# A nanobody against a Ptta/En/Spm transposase

The surface covered by this nanobody is a largely helical patch on a Ptta/En/Spm transposase from Anthemideae. Aliphatic and aromatic side chains lie beside an asparagine, with lysines and arginines on the surrounding helices and loops. All structures and binding outcomes described here are computed, and none comes from an experiment.

Target sequence: MARSTIERGSTSGSVCVREDESNAESSHARRRSNFINQAPCDQSKRKMITLDGGGFADADVSRVLTVILKNMFNGSWTTWKEVNETDRNELWVHFKHFFQWEVVSDVLVREVWEDSMKKRYPDIMSKARAESIKMAQLAGVQFDGSDFSLLKPYSPKWIESSYWEDMIDRVWNTAEWKTKSKSGRVKRRIG

Starting nanobody: QVQLVESGGGLVQPGGSLRLSCAASGFSYIDLMLLNWGWFRQAPGQGLEAVAAINAFGRGTYYADSVKGRFTISRDNSKNTLYLQMNSLRAEDTAVYYCAANIDYLSKSAEDYDYWGQGTLVTVSS

Modelled complex:
Amino acid sequence: MARSTIERGSTSGSVCVREDESNAESSHARRRSNFINQAPCDQSKRKMITLDGGGFADADVSRVLTVILKNMFNGSWTTWKEVNETDRNELWVHFKHFFQWEVVSDVLVREVWEDSMKKRYPDIMSKARAESIKMAQLAGVQFDGSDFSLLKPYSPKWIESSYWEDMIDRVWNTAEWKTKSKSGRVKRRIG
Amino acid sequence: QVQLVESGGGLVQPGGSLRLSCAASGFSYIDLMLLNWGWFRQAPGQGLEAVAAINAFGRGTYYADSVKGRFTISRDNSKNTLYLQMNSLRAEDTAVYYCAANIDYLSKSAEDYDYWGQGTLVTVSS
Repeated sequence: MARSTIERGSTSGSVCVREDESNAESSHARRRSNFINQAPCDQSKRKMITLDGGGFADADVSRVLTVILKNMFNGSWTTWKEVNETDRNELWVHFKHFFQWEVVSDVLVREVWEDSMKKRYPDIMSKARAESIKMAQLAGVQFDGSDFSLLKPYSPKWIESSYWEDMIDRVWNTAEWKTKSKSGRVKRRIG
Repeated sequence: QVQLVESGGGLVQPGGSLRLSCAASGFSYIDLMLLNWGWFRQAPGQGLEAVAAINAFGRGTYYADSVKGRFTISRDNSKNTLYLQMNSLRAEDTAVYYCAANIDYLSKSAEDYDYWGQGTLVTVSS
């Protein structure tokens, strides 16, 4: 097959794209810094991954997805659906700095990546709430699962407090969400 | 096997400059790319103070108010090295400087950092 020829012709997988160059026109310019921009990415060090049954075959992928999201969390995002295309594209650019792939198109990998983010998001939010509950307990606040406003002072360290308060008010402290939680899905996830 | 090793400390006159380096070794490529790196310092008889930190994803930096405009944090991922350029040094900058890293997120709290160097002494005096 002509895959090796196509791969040489596509050189995009062999070219190390600097983070700031790939996002120079990004709407989220807050990551733009003059003194960070000089370290080239070594593409030969990117981990080769494959797809397996509509998902990724490598355990490092799920860890990297979570860390990227935490470091780039910039909204009151209780579900993956609430992360707009511009923000998703920035997360995707960072994902490509860790991994490379053969045999499959970038379009297919992007689709599997989106599905992976969607599937993992409820667990990430559940752990964020558990983190907050633990902080509240250490501060002497007794949380019985009924009034999430008690957690507002105890945002996870990777979520800005204004976003955390909005997520609580808009979603988790609503009668609708609490009703679903009490009907047998303790610590309910949106999704 | 994972190590952070600082270098570049020493004696310098007030108003002078010094460049600290921190070399990382033993990390996998994935972990190196995920590192959030920072400099902490401890002056004699004082607590540990966060000086500067830099995000692995180019999303931000942190500087203590006492060093803003004088210190510059940077990293070179091709050399697995973190730098702190210290200009316009003052006597109150005298401290042991520690390199620290964590994988999760950028933090000002020393308790969030899992990896620490042994420290390098910076003395600013005439």

Numbering runs sequentially along each chain and follows no antibody scheme. In the starting model, CDR1 residues Ile30, Met33 and Leu34 join Phe57 of CDR2 around target Phe98, while CDR3 reaches target Lys70, Asn71, Lys157 and Trp158. Every change is in the nanobody, and each mutant is built on and compared with the baseline, the best design so far.

(1) Predicted binding after Asn36Ser/Ser109Asp is far better than that of the starting design. In CDR3, Ser109 only grazes target Lys157, whereas Asp109 forms a salt bridge with it. In CDR1, the shorter Ser36 gives up a hydrogen bond to target Asn71. The nanobody shifts, bringing Phe57 against target Met72 and taking Arg59 away from the like charge of target Arg31. Better charge pairing plausibly contributes, though neither change is tested alone. This mutant becomes the baseline.

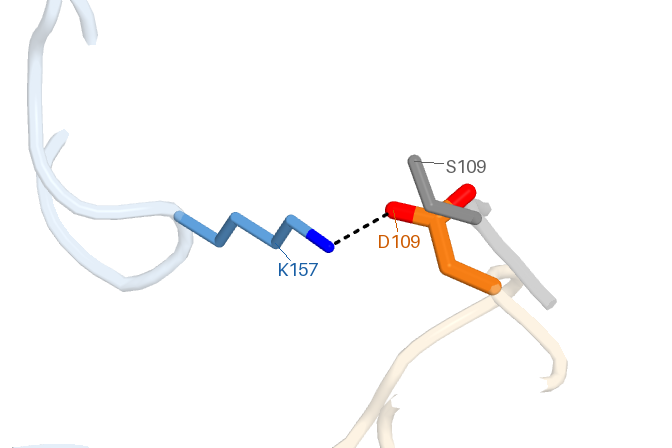
Ser109Asp beside target Lys157, with the old side chain gray, the new one orange and the target residue blue. The close-ups each come from a single predicted structure, whose polar contacts are dashed; the text goes by what most predictions agree on, which may be fewer bonds.

(2) The Phe57Leu/Arg59Ile mutant is predicted to bind worse and is dropped. In CDR2, Leu57 keeps target Ile68, His94 and Phe98 but loses the ring's contacts with target Asn71 and Met72. Ile59 now lies against target Met72 and His94, while Asn55 loses its hydrogen bond to target Asn71. Two aliphatic side chains seem a poor substitute for one broad ring.

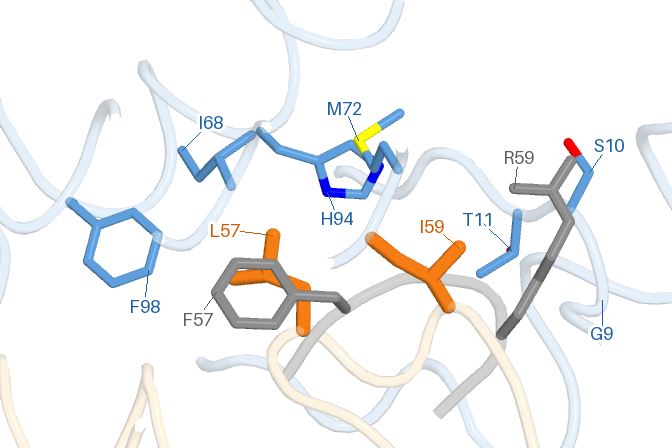
Phe57Leu/Arg59Ile with target Ile68, Met72, His94 and Phe98.

(3) Modelled binding after Met33Leu/Ser36Gly/Asp109Ser is greatly reduced. No reliable pose emerges, so the new contacts are unknown. In the baseline, Met33 rests on target Pro40 and Phe98, Ser36 brushes target Asn71, and Asp109 pairs with target Lys157. Serine cannot keep that salt bridge, but the branched leucine or flexible glycine may also cost something.

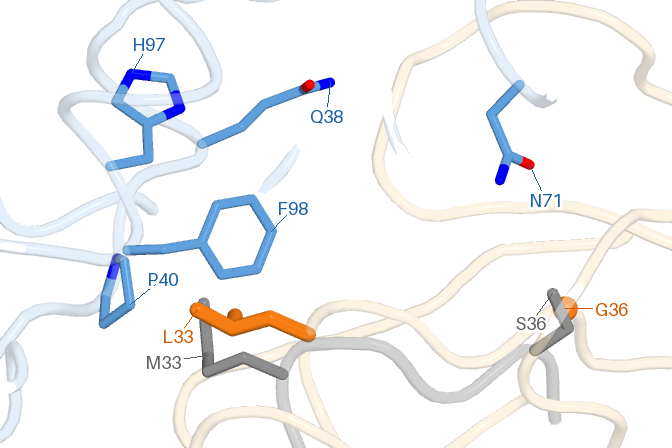
Met33Leu/Ser36Gly with target Pro40, Asn71 and Phe98.

(4) Against the baseline, Ile30Ser/Ser36Thr is expected to lose heavily on binding. Ile30 packs against target Phe98 and Phe99, whereas the small, polar serine only skims the surface. Thr36, like serine, hardly reaches target Asn71. The shifted nanobody also loses hydrogen bonds to that asparagine and the salt bridge from Glu111 to target Lys157. Lost hydrophobic packing is a reasonable explanation.

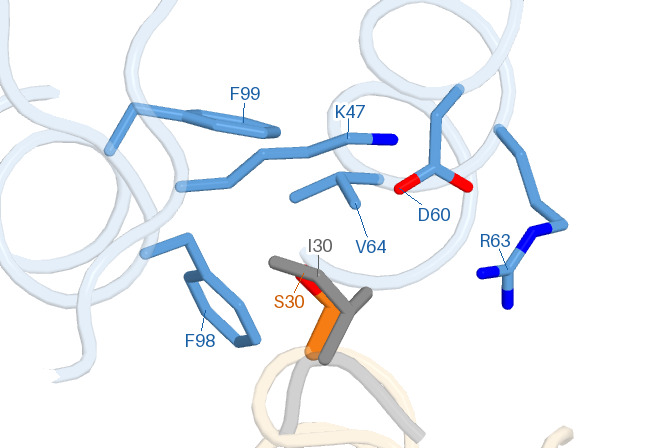
Ile30Ser with target Asp60, Arg63, Phe98 and Phe99.

(5) Phe57Leu/Gly58Leu/Glu111Asp leaves the predicted hold on the target looser. Leu57 again misses target Met72. Leu58 leans on target Asn71, where Gly58 made a backbone hydrogen bond to target Asn34. Asp111, a methylene shorter than glutamate, no longer reaches target Lys157. Tyr29 also slips from target Arg46 and His97, so the cost may be spread over all three loops.

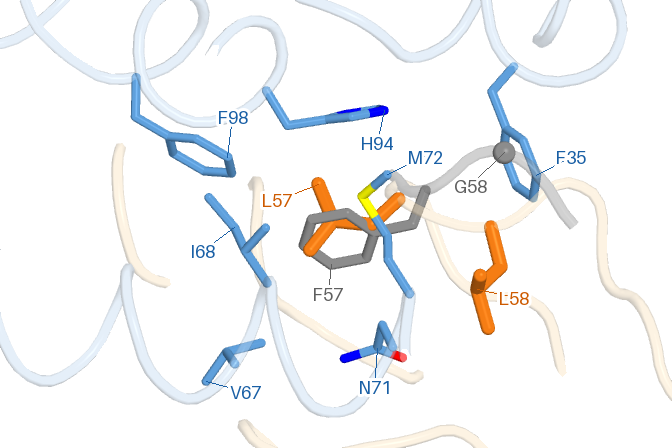
Phe57Leu/Gly58Leu with target Ile68, Asn71, Met72 and Phe98.

(6) Tyr29Ser/Ser36Gly/Ala56Pro makes for a far worse binder in the model. Tyr29 lies along target Lys45 and Arg46 and hydrogen-bonds to the backbone of target His97. Neither Ser29 nor Gly36 keeps a steady contact, presumably for lack of reach. Pro56 exchanges alanine's packing on target Gln38 for a glancing touch on target Asn71, which loses its hydrogen bond to nanobody Asn55.

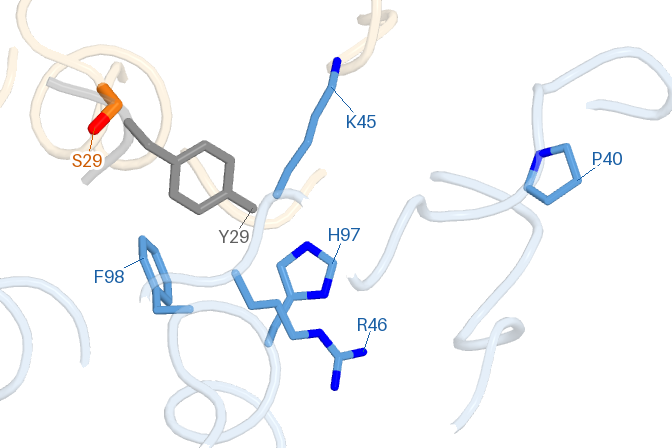
Tyr29Ser with target Lys45, Arg46 and His97.

(7) Computed binding after Met33Trp/Asn55Ile is worse than that of the baseline. Trp33 keeps target Phe98 and trades target Pro40 for Ala39. Ile55 touches target Asn71, but its side chain cannot hydrogen-bond as asparagine does. Ile30 and Phe57 gain packing, while Tyr29 loses target Arg46 and His97. The added nonpolar contact apparently fails to repay what is displaced.

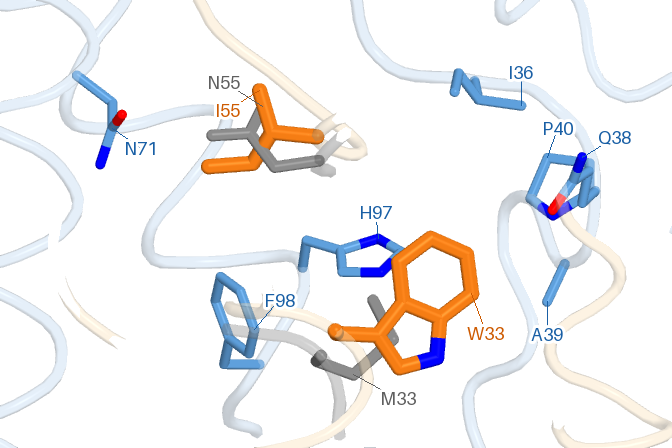
Met33Trp/Asn55Ile with target Ala39, Pro40, Asn71 and Phe98.

(8) The Phe57Tyr/Ile103Met/Tyr105Asn mutant is discarded, with far worse predicted binding. It has no dependable pose, leaving only the old contacts as a guide. Tyr57 adds a hydroxyl at a mostly nonpolar site, and Asn105 removes the CDR3 ring that covers target Lys157 and Trp158. Ile103 has only marginal contact with target Arg63 and Val67, but its replacement cannot be cleared of blame.

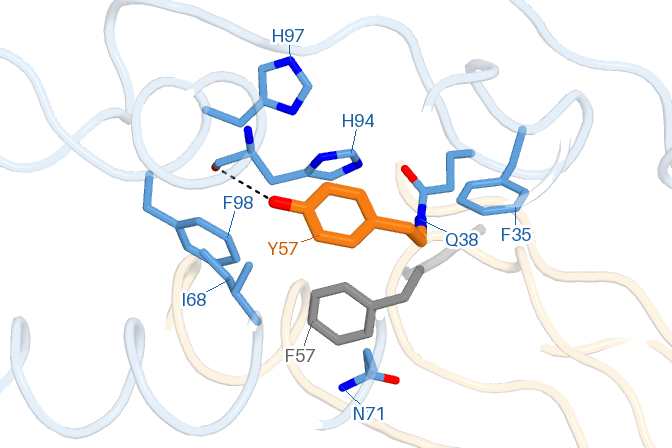
Phe57Tyr with target Ile68, Asn71, His94 and Phe98.

(9) After Leu34Phe/Asn55Gln/Ala56Gln, predicted binding falls sharply, and the nanobody cannot be placed with confidence. In the baseline, Leu34 fits against target Val64, Val67 and Phe98, Asn55 bonds to target Asn71, and Ala56 meets target Gln38. Every replacement is larger, which suggests crowding.

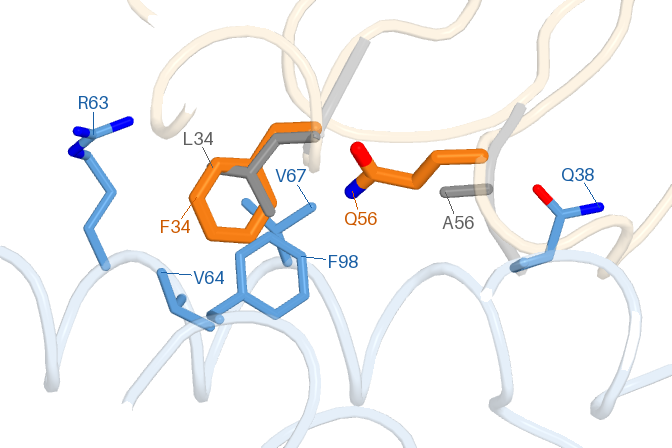
Leu34Phe/Ala56Gln laid onto the baseline pose, with target Gln38, Val64, Val67 and Phe98.

(10) Tyr29Glu/Phe57Asn/Asp104Leu is predicted to lose to the baseline by a wide margin. The model offers no trustworthy pose to explain it. The changes remove two well-packed aromatic rings and the CDR3 carboxylate that pairs with target Lys70, so both nonpolar and charge complementarity probably suffer.

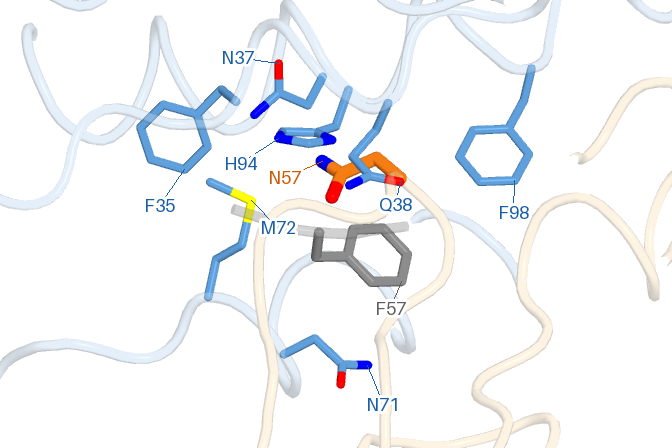
Phe57Asn laid onto the baseline pose, with target Asn71, Met72, His94 and Phe98.

(11) Leu106Tyr/Asp112Tyr leaves the modelled grip much looser. In CDR3, Tyr112 finds no lasting partner in place of the aspartate's salt bridge to target Lys157. Tyr106 merely brushes that lysine, and the backbone hydrogen bond from position 106 to target Asn71 disappears. Glu111 loses its salt bridge too, suggesting that aromatic bulk cannot replace negative charge here.

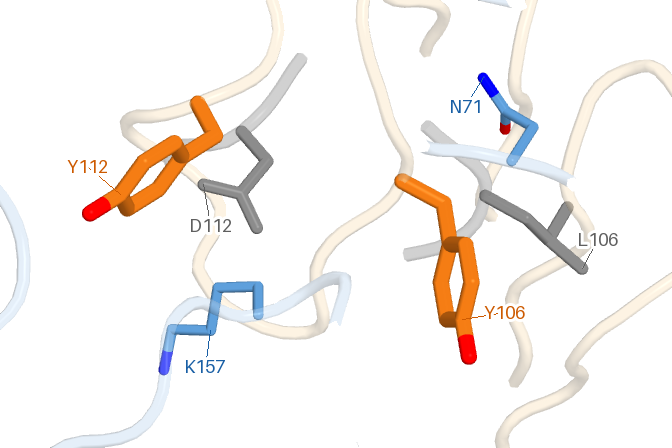
Leu106Tyr/Asp112Tyr with target Asn71 and Lys157.

(12) Tyr29Glu/Asp109Phe makes for a worse predicted binder. Despite its complementary charge, Glu29 scarcely touches target Lys45 and reproduces neither the packing nor the hydrogen bond of tyrosine. Phe109 rests against target Lys157 without the salt bridge. The loss is milder than in mutant 10, which also carries Tyr29Glu, hinting that the other changes there matter.

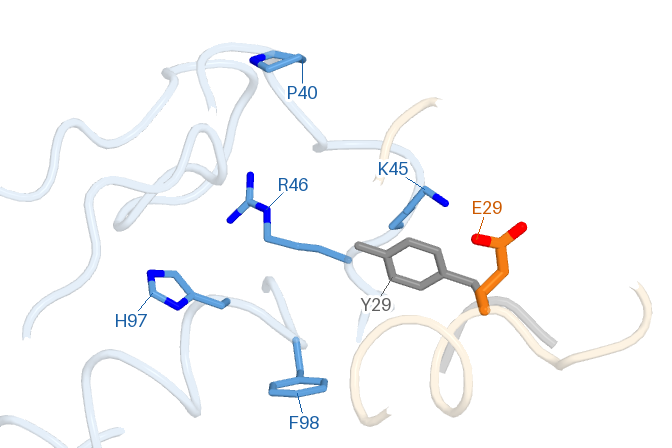
Tyr29Glu with target Lys45, Arg46 and His97.

(13) Binding after Asn55Asp/Asp109Ser is computed to be far worse than that of the baseline. Asp55, which lacks the amide donor, loses the hydrogen bond to target Asn71 and only grazes target Gln38. Ser109 gives up the salt bridge to target Lys157. Every mutant that removes Asp109 fares worse, although each carries other changes.

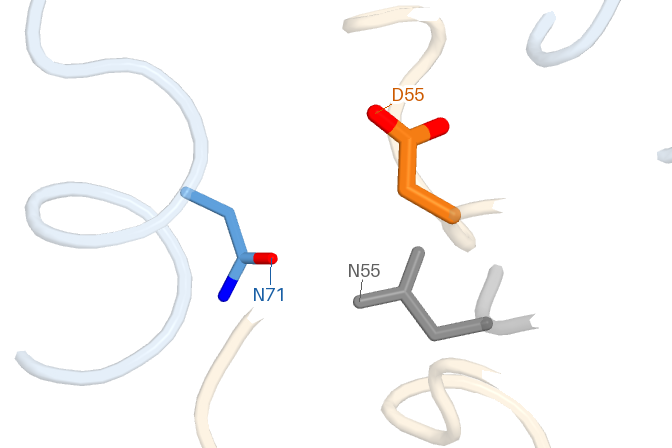
Asn55Asp with target Asn71.

(14) The Ile30Trp/Ala56Asn mutant is expected to bind far worse and is set aside. Trp30 lies on target Lys47 instead of Phe98 and Phe99, as though too large for the isoleucine's place. Asn56 leaves target Gln38 for slight contact with target His94. In the shifted pose, Tyr29 loses target Arg46 and His97, and Phe57 loses target Met72.

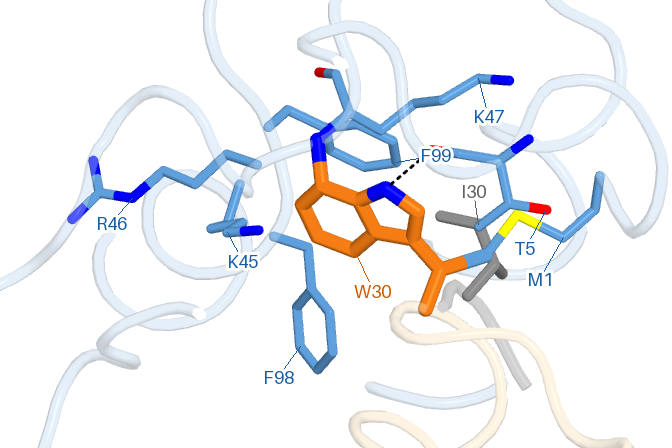
Ile30Trp with target Lys47, Phe98 and Phe99, the old binder laid onto the new pose.

(15) Predicted binding after Ile54Leu/Arg59Thr/Gly60Lys is improved. In CDR2, Arg59 hardly touches target Asn34 and Gly60 has no steady partner, whereas Thr59 and Lys60 hydrogen-bond to the target backbone at Asn71 and Phe73, respectively. Position 54 makes no steady contact before or after. Ser36 gains a hydrogen bond to target Asn71, Asn55 switches to that residue's backbone, and Leu106 loses its bond there. Leu34 also leaves target Val64. The wider polar network probably outweighs these losses, and all three changes are kept.

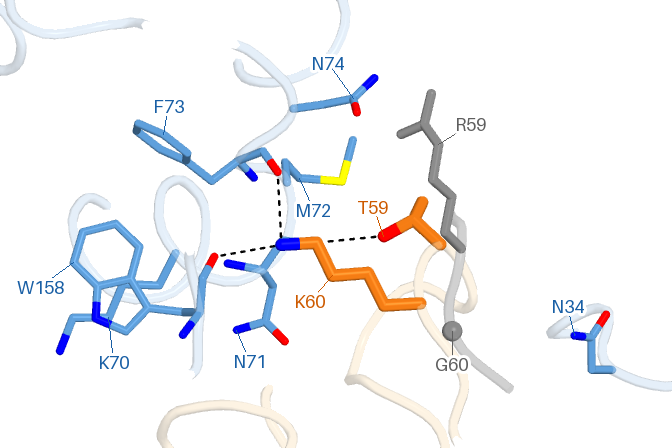
Arg59Thr/Gly60Lys with target Asn34, Asn71 and Phe73.

The best design is mutant 15, which carries Asn36Ser/Ile54Leu/Arg59Thr/Gly60Lys/Ser109Asp. It is predicted to bind far better than the starting nanobody, with a confidently modelled interface.

Final nanobody: QVQLVESGGGLVQPGGSLRLSCAASGFSYIDLMLLSWGWFRQAPGQGLEAVAALNAFGTKTYYADSVKGRFTISRDNSKNTLYLQMNSLRAEDTAVYYCAANIDYLSKDAEDYDYWGQGTLVTVSS

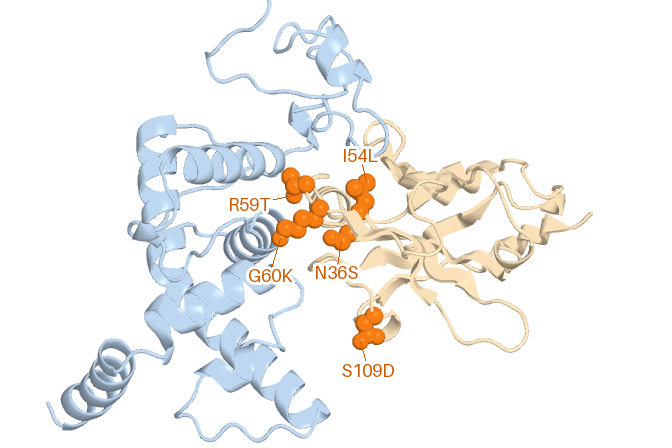
The final complex, with the target pale blue, the nanobody pale orange and side chains that differ from the start as orange spheres.

Because the changes come in groups, the preferences of single positions remain inferences. Around target Phe98, the predictions favor closely fitted nonpolar side chains at nanobody Ile30, Met33, Leu34 and Phe57, with Tyr29 reaching the backbone of target His97. Near target Asn71 and Phe73, they favor hydrogen-bonding residues, namely Ser36, Asn55, Thr59 and Lys60, beside a small Ala56. The basic rim is best met by acids: Asp31 for target Arg63, Asp104 for target Lys70, and Asp109 and Asp112 for target Lys157, against which Tyr105 also lies. The predictions disfavor shrinking the aromatic contacts, adding bulk or polarity to the hydrophobic cluster, replacing the amide at position 55, and removing the acids of CDR3.